# Mutating a minibinder against DNA polymerase III subunit chi

The target was DNA polymerase III subunit chi from Cellvibrionaceae.

Target sequence: MTRIDFYILPDSAVEQRLTFACRLAQKALQAGSNTYIAVNSAGEAAALDKRLWEFRPESFLPHDCEGEPALQSPIAIGFGDDCGDHHDLLINLKATIPEYFSRFERLAEVVCQDEGVLTQTREHYGFYRHRGYPIKSHDLRKT

Starting binder sequence: SMYDVLDPRLSGEEFVRLSERAFDELDRILDGGPLSLAEILALMEFVGAHIIRLFEKDISPETREELFRDAMYHKGRLRDAWKAFKRALAQ

This is the structural model for those sequences.
Amino acid sequence: MTRIDFYILPDSAVEQRLTFACRLAQKALQAGSNTYIAVNSAGEAAALDKRLWEFRPESFLPHDCEGEPALQSPIAIGFGDDCGDHHDLLINLKATIPEYFSRFERLAEVVCQDEGVLTQTREHYGFYRHRGYPIKSHDLRKT
Amino acid sequence: SMYDVLDPRLSGEEFVRLSERAFDELDRILDGGPLSLAEILALMEFVGAHIIRLFEKDISPETREELFRDAMYHKGRLRDAWKAFKRALAQ
């Protein structure tokens, strides 16, 4: 059963939400886990692609983007219905919960203090709780 | 070899000189045509290691900023080589 983690950031800035997702993907890579990052659109995928190349200058995080030829990179970004062969970590940046989410061992929801994101992630929390998924919250506002 | 620049014992002056030489070699490699996956990954690792050394060296902030821009330029070229390699495999 997929384990759900909510990361609650202190900042309202959506850009910090993206940077945090990159840090999670890097940490998963270091632990030998593959990662799929779900985004809303090709535009969001392009923004995250650029962020992954740039957020830590000394690091190289090879990844595949939907619409590019795939090399089975440990990190993939997508906005469609197909998560390929990635099964370890799903980072959900979508407004909805991807239908393939239960194929993953772990799912991360990243919450910033933006009202739109708060509304969407509260709905996601209710869905996971209603279906009995194990949920752990990481409140980074006070710790 | 271009990897000589990574020696942590280099003086700031030696590091700058070897950095310029390493960037010239990177340009020759990148201008020389398609790279294999192994070459791209090795060169990416080199650029990352060079950036780590750059912020460890006792050099002027102006010189550090200049070398950093050059390192990031080459990282961008390697990203483009990565994307080109993937496109060639799709053909």

All structures and binding outcomes described here came from computational prediction, and none was measured.

## H74Q

My read on H74Q was a large loss in predicted affinity. H74, on the binder's helix 4, had made no steady contact with the target, yet the glutamine variant could not be placed on the target with confidence. The contacts did not explain this, and the starting design remained the current lead.

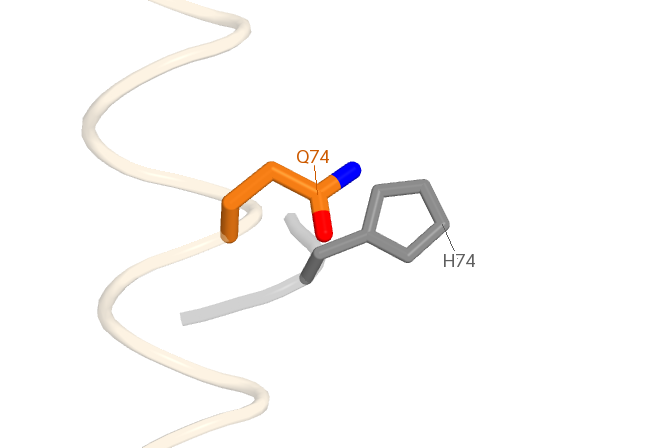
H74Q, with the old side chain gray and the new one orange; target residues, blue in these close-ups, are too distant to appear here. In every panel, a dashed line is a polar contact in that particular model; a bond that most other predictions lack is treated as absent in the text.

## K83E

After K83E, the binder was predicted to bind more loosely. K83 on helix 4 had formed salt bridges with the target's D49 and E68. Glutamate put a negative charge beside those same acids, probably turning attraction into repulsion. The binder's K86 also lost its salt bridge to target D64, and its I51 came away from target P57. Lysine was kept.

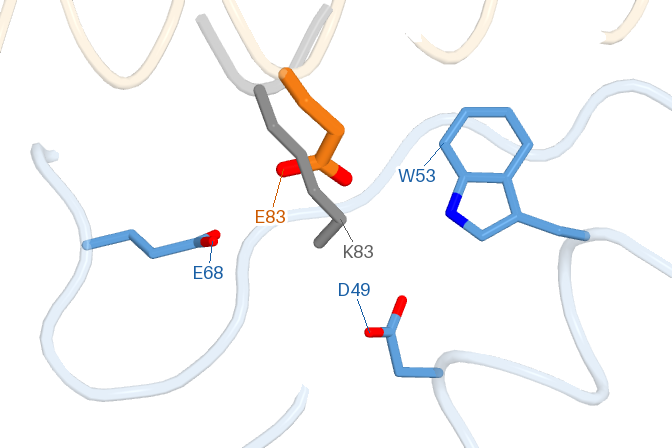
K83E beside target residues D49, W53 and E68.

## E62Y

The E62Y variant was expected to bind about as well as the current lead. Neither glutamate nor tyrosine at this helix 4 position touched the target consistently, which may be why so different a side chain was tolerated. The mutation was not carried forward.

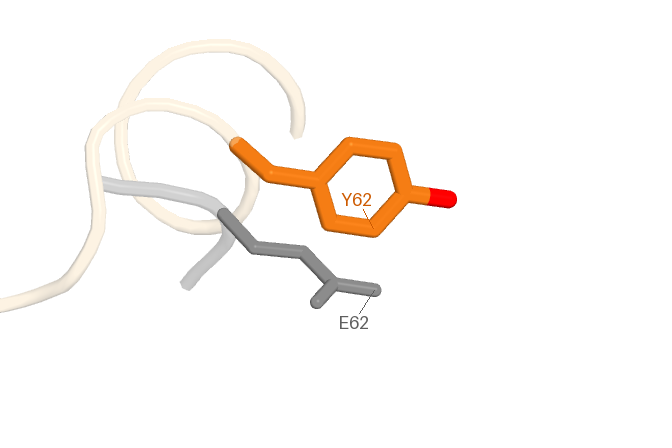
E62Y, with no target residue near enough to draw.

## I52H

For I52H, the prediction was no real difference in affinity. I52 on helix 3 had rested against the target's E58, whereas histidine only grazed it. That packing apparently contributed little, and the current lead kept its isoleucine.

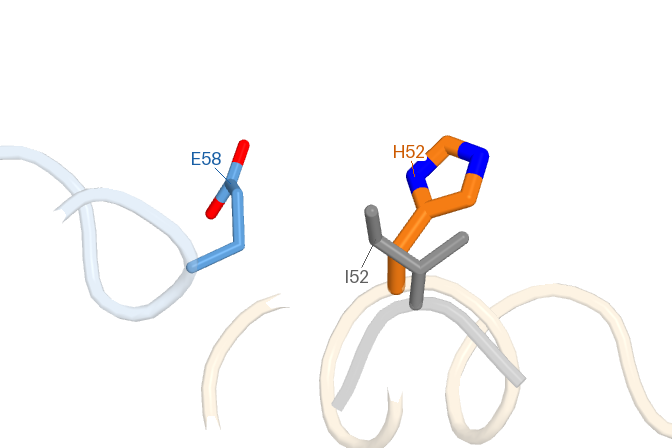
I52H next to target residue E58.

## I51R

After I51R, modelled binding was far weaker. I51 on helix 3 had packed against P57 and E58 in a target loop, but with arginine no reliable bound arrangement emerged. A long, charged side chain may have fitted poorly where a compact hydrophobic one had met the proline ring. The mutation was dropped.

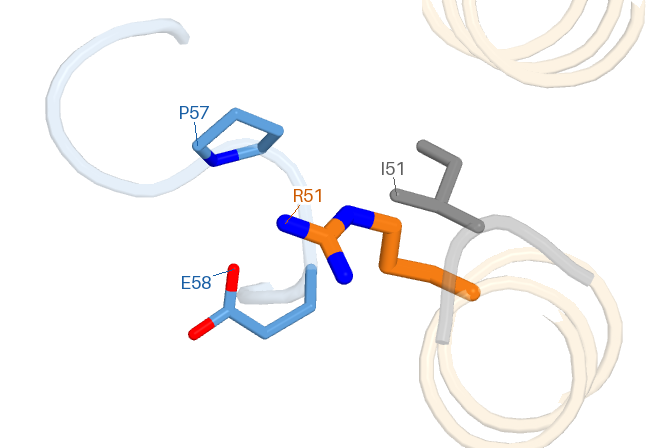
I51R with target residues P57 and E58.

## F55R

The F55R variant was predicted to bind the target better. Phenylalanine at this helix 3 position had no lasting target contact, whereas arginine formed a salt bridge with the target's E58. Its length and positive charge likely suited the reach to that acid, enough to outweigh the salt bridges that the binder's K83 and K86 lost with target E68. This variant became the current lead.

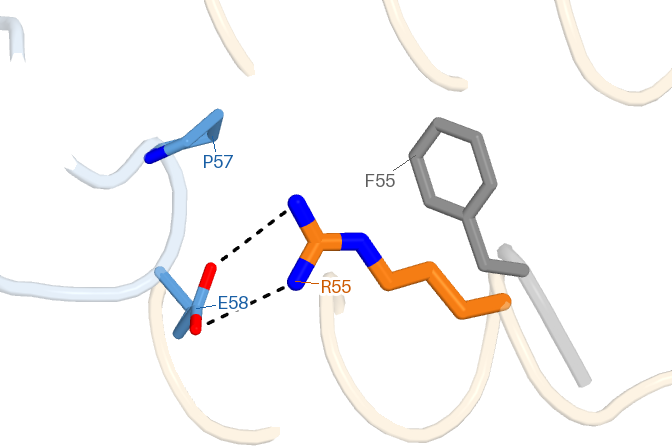
F55R with target residues P57 and E58.

## F68E

My read on F68E was a loss in computed affinity. The binder's F68, on helix 4, had lain against the target's P57, and the glutamate replacing it found no steady partner on the target. Aromatic rings pack well against proline, so losing that pairing was the likely cost. Phenylalanine stayed.

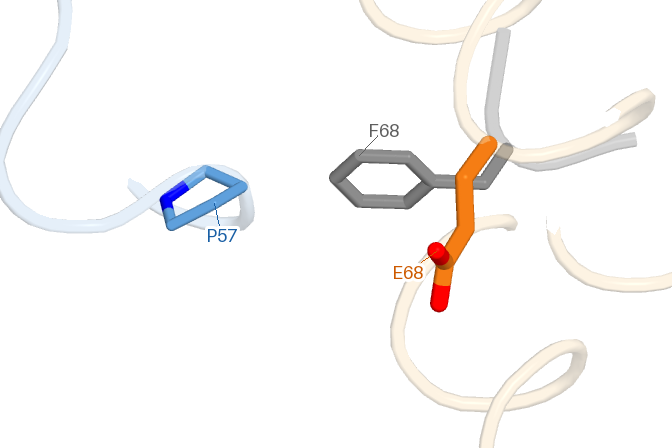
F68E near target residue P57.

## G48M

After G48M, the binder was expected to hold the target less tightly. G48 on helix 3 had only brushed the target's E58 and F60, while methionine packed against both and against S59. The binder's L41 and W82 also gained contact with target F60, but its M44, V47 and I51 lost their contacts with target P62, F60 and E58, respectively. The added bulk seemed to displace useful neighbors, and glycine was retained.

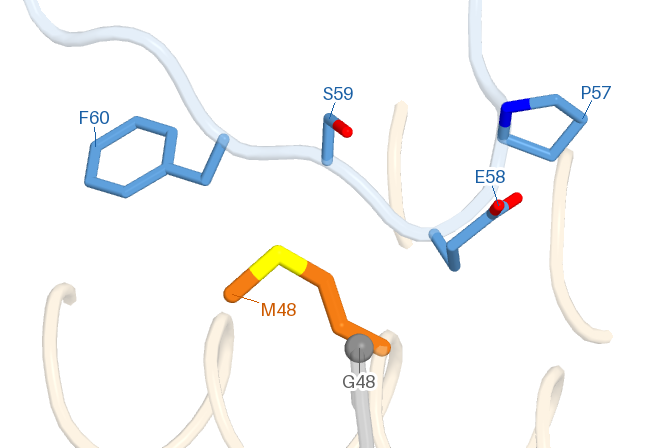
G48M with target residues P57, E58, S59 and F60.

## L37W

The L37W variant bound the target worse in the prediction. L37 on helix 3 had touched the target's L71, whereas tryptophan lay against target F60. The binder's K83 regained its salt bridge with target E68, but its M44 and K86 lost packing on target P62 and P69, respectively. The larger ring may have unsettled the surrounding fit, and the mutation was set aside.

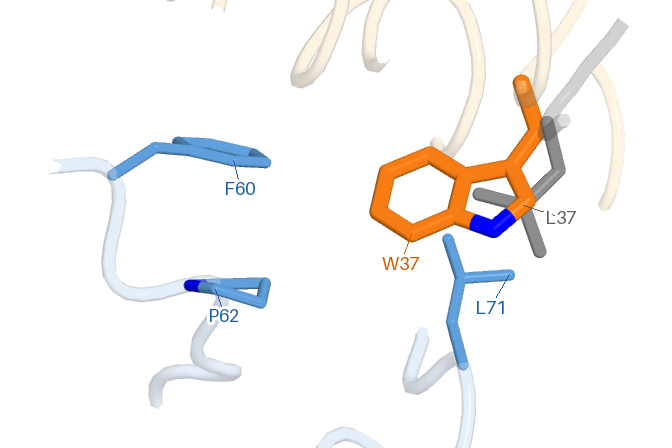
L37W with target residues F60, P62 and L71.

## M44L

For M44L, the prediction was a gain in affinity. M44 on helix 3 had contacted the target's W53, F60 and P62, and leucine kept the two aromatic partners while giving up the proline.

Around it, the binder's L41 and W82 gained packing on target F60, and its K75 on target W53. Its V47 and K75 left F60, and K75 lost a hydrogen bond to the backbone of target R56. The shorter, branched leucine perhaps let the binder settle better around the two rings. This variant, carrying F55R and M44L, became the current lead.

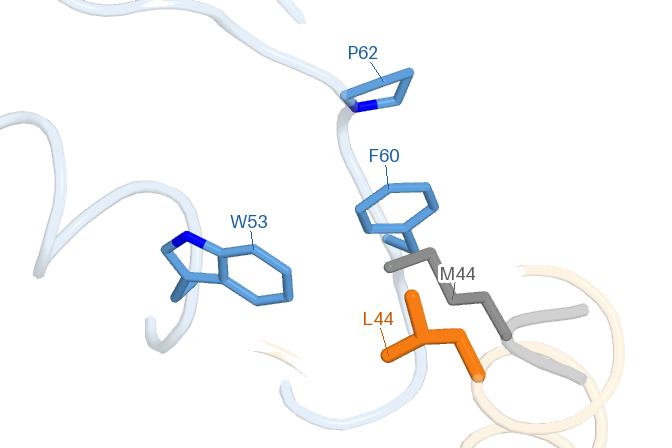
M44L with target residues W53, F60 and P62.

## K86R

After K86R, the binder was predicted to bind much more loosely. K86 on helix 4 had hydrogen-bonded to the backbone of the target's H63, formed a salt bridge with D64, and packed against P69 and L71. Arginine kept most of this, added packing on D64, and traded the P69 packing for a backbone hydrogen bond.

Elsewhere, the binder's W82 lost target L71 and its R87 lost target P69. The broader arginine tip may have crowded the site, although these shifts hardly explained so large a loss. Lysine stayed.

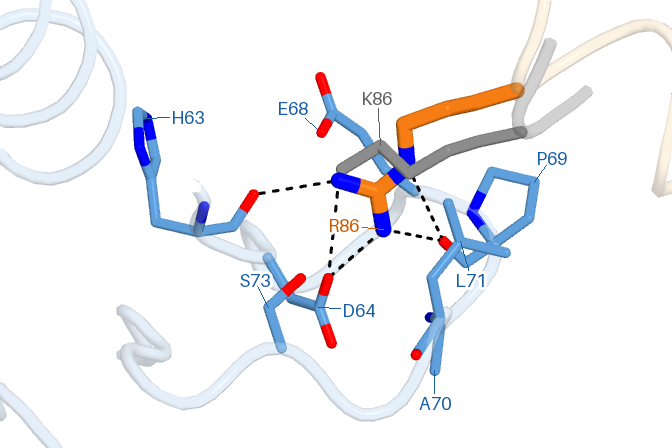
K86R among target residues including H63, D64, P69 and L71.

## K75R

The K75R variant was expected to bind the target less well. K75 on helix 4 had donated hydrogen bonds to the backbone of the target's W53, P57 and S59, and packed against W53. Arginine preserved all of this and added packing on P57, so the contacts gave no clear cause. Lysine's compact tip possibly fitted the cluster of backbone carbonyls better. The current lead was unchanged.

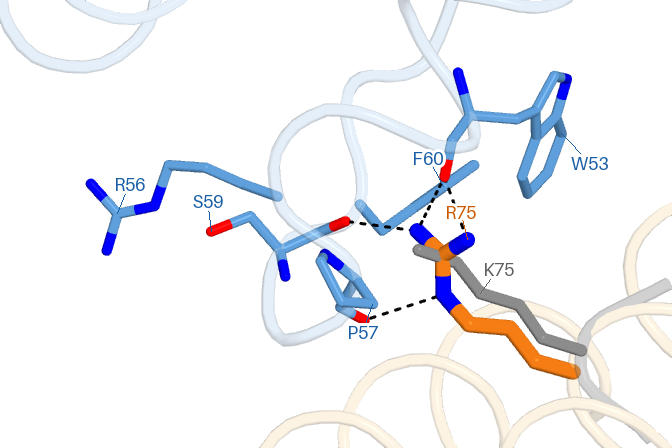
K75R among target residues including W53, P57 and S59.

## W82V

My read on W82V was a drop in modelled affinity. W82 on helix 4 had spanned the target's W53, F60, P62 and L71, while valine reached only W53. The binder's L37 picked up target L71 and its K86 engaged target E68, but its R87 lost target P69. Valine probably left too much hydrophobic surface uncovered, and tryptophan was kept.

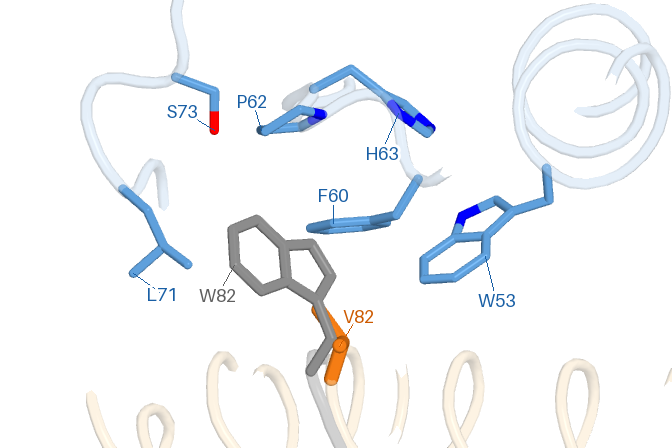
W82V among target residues including W53, F60, P62 and L71.

## R87K

After R87K, the binder was predicted to bind much as before. Both side chains at this helix 4 position leaned on the target's P69, suggesting that either long stem could supply the contact. The current lead retained arginine.

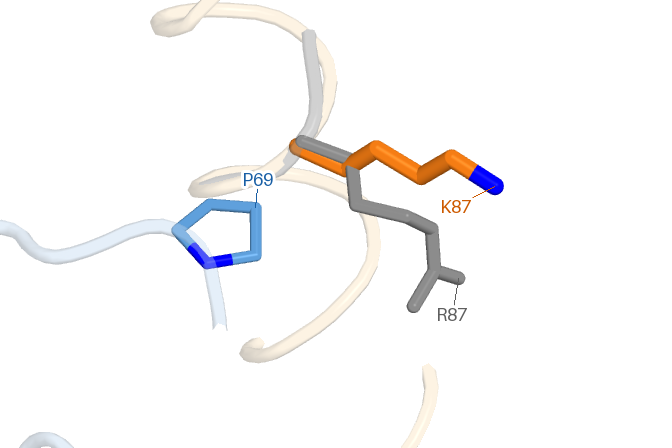
R87K beside target residue P69.

## R55V

The R55V variant bound the target far worse in the prediction. R55 on helix 3 had paired with the target's E58, whereas the short, uncharged valine made no steady contact. The binder's K86 also lost its packing on target P69. Neither phenylalanine nor valine could form the salt bridge, and both fared worse than arginine, which pointed to the charge pair as the useful feature. Arginine stayed.

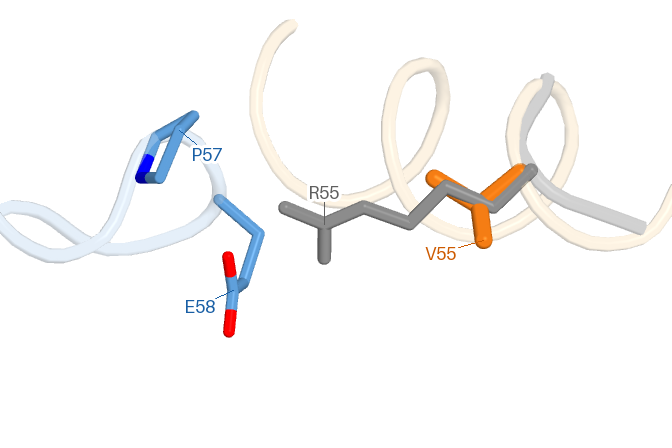
R55V with target residues P57 and E58.

## E66R

For E66R, the prediction was essentially unchanged affinity. Neither residue at this helix 4 position made a lasting target contact, so reversing the charge presumably had little to disturb. The mutation was not adopted.

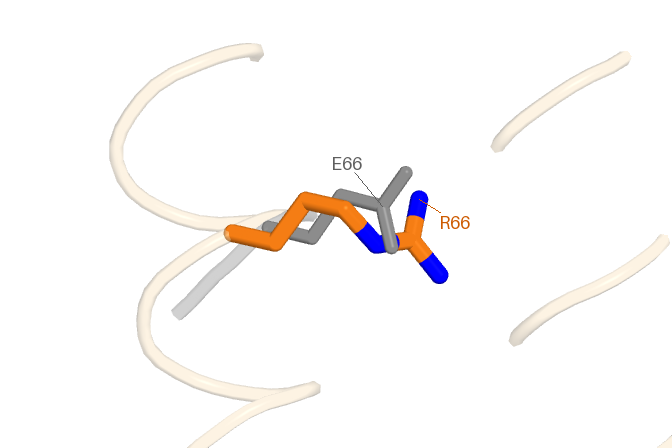
E66R, with no target residue close enough to show.

## L89M

After L89M, the binder was expected to bind about as tightly as before. Leucine and methionine at this helix 4 position both just skimmed the target's L71, consistent with a minor role at the interface's edge. Leucine was kept.

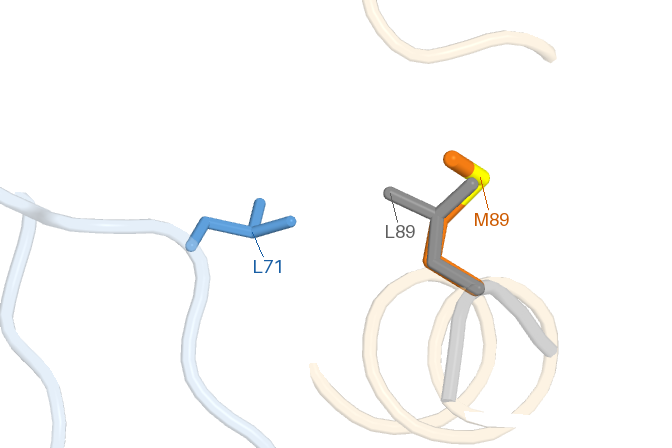
L89M near target residue L71.

## The final design: F55R and M44L

The best design overall carried F55R and M44L. It was predicted to bind far better than the starting design, and its interface was modelled with confidence.

Final binder sequence: SMYDVLDPRLSGEEFVRLSERAFDELDRILDGGPLSLAEILALLEFVGAHIIRLREKDISPETREELFRDAMYHKGRLRDAWKAFKRALAQ

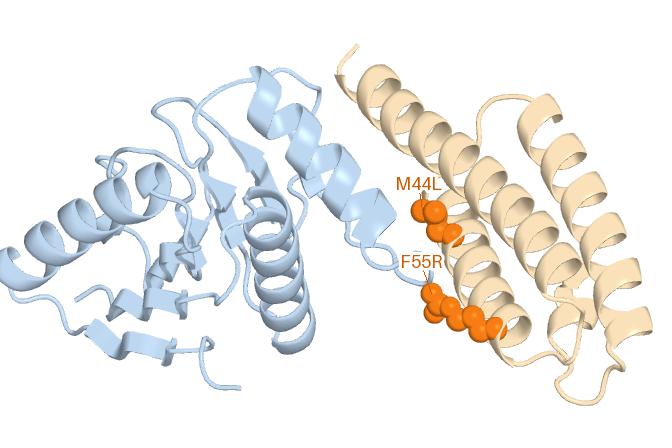
The whole final complex, with the target pale blue, the binder pale orange, and the changed side chains L44 and R55 as orange spheres.

## What this target wants from a binder

The predictions favored hydrophobic cover over the target's W53, F60, P62 and L71. At binder position 82, tryptophan spanned this patch and did better than valine, while at 44 leucine did better than methionine. Against the target's P57, they favored the nonpolar I51 and F68 over the charged replacements tried.

Around that packing, the predictions favored positive charges facing the target's acids: binder R55 with target E58, K83 with D49 and E68, and K86 with D64. At binder positions 75 and 86, whose side chains hydrogen-bonded to the target backbone, lysine was preferred to arginine despite the shared charge.

The mutations tried at binder positions 52, 62, 66, 87 and 89 made little predicted difference. The changes to avoid, by these predictions, were an acid at 83, a charge at 51 or 68, loss of the arginine at 55, a small side chain at 82, arginine at 75 or 86, and added bulk at 37 or 48. H74Q was also strongly disfavored, a reminder that a binder residue without steady target contacts was not necessarily free to change.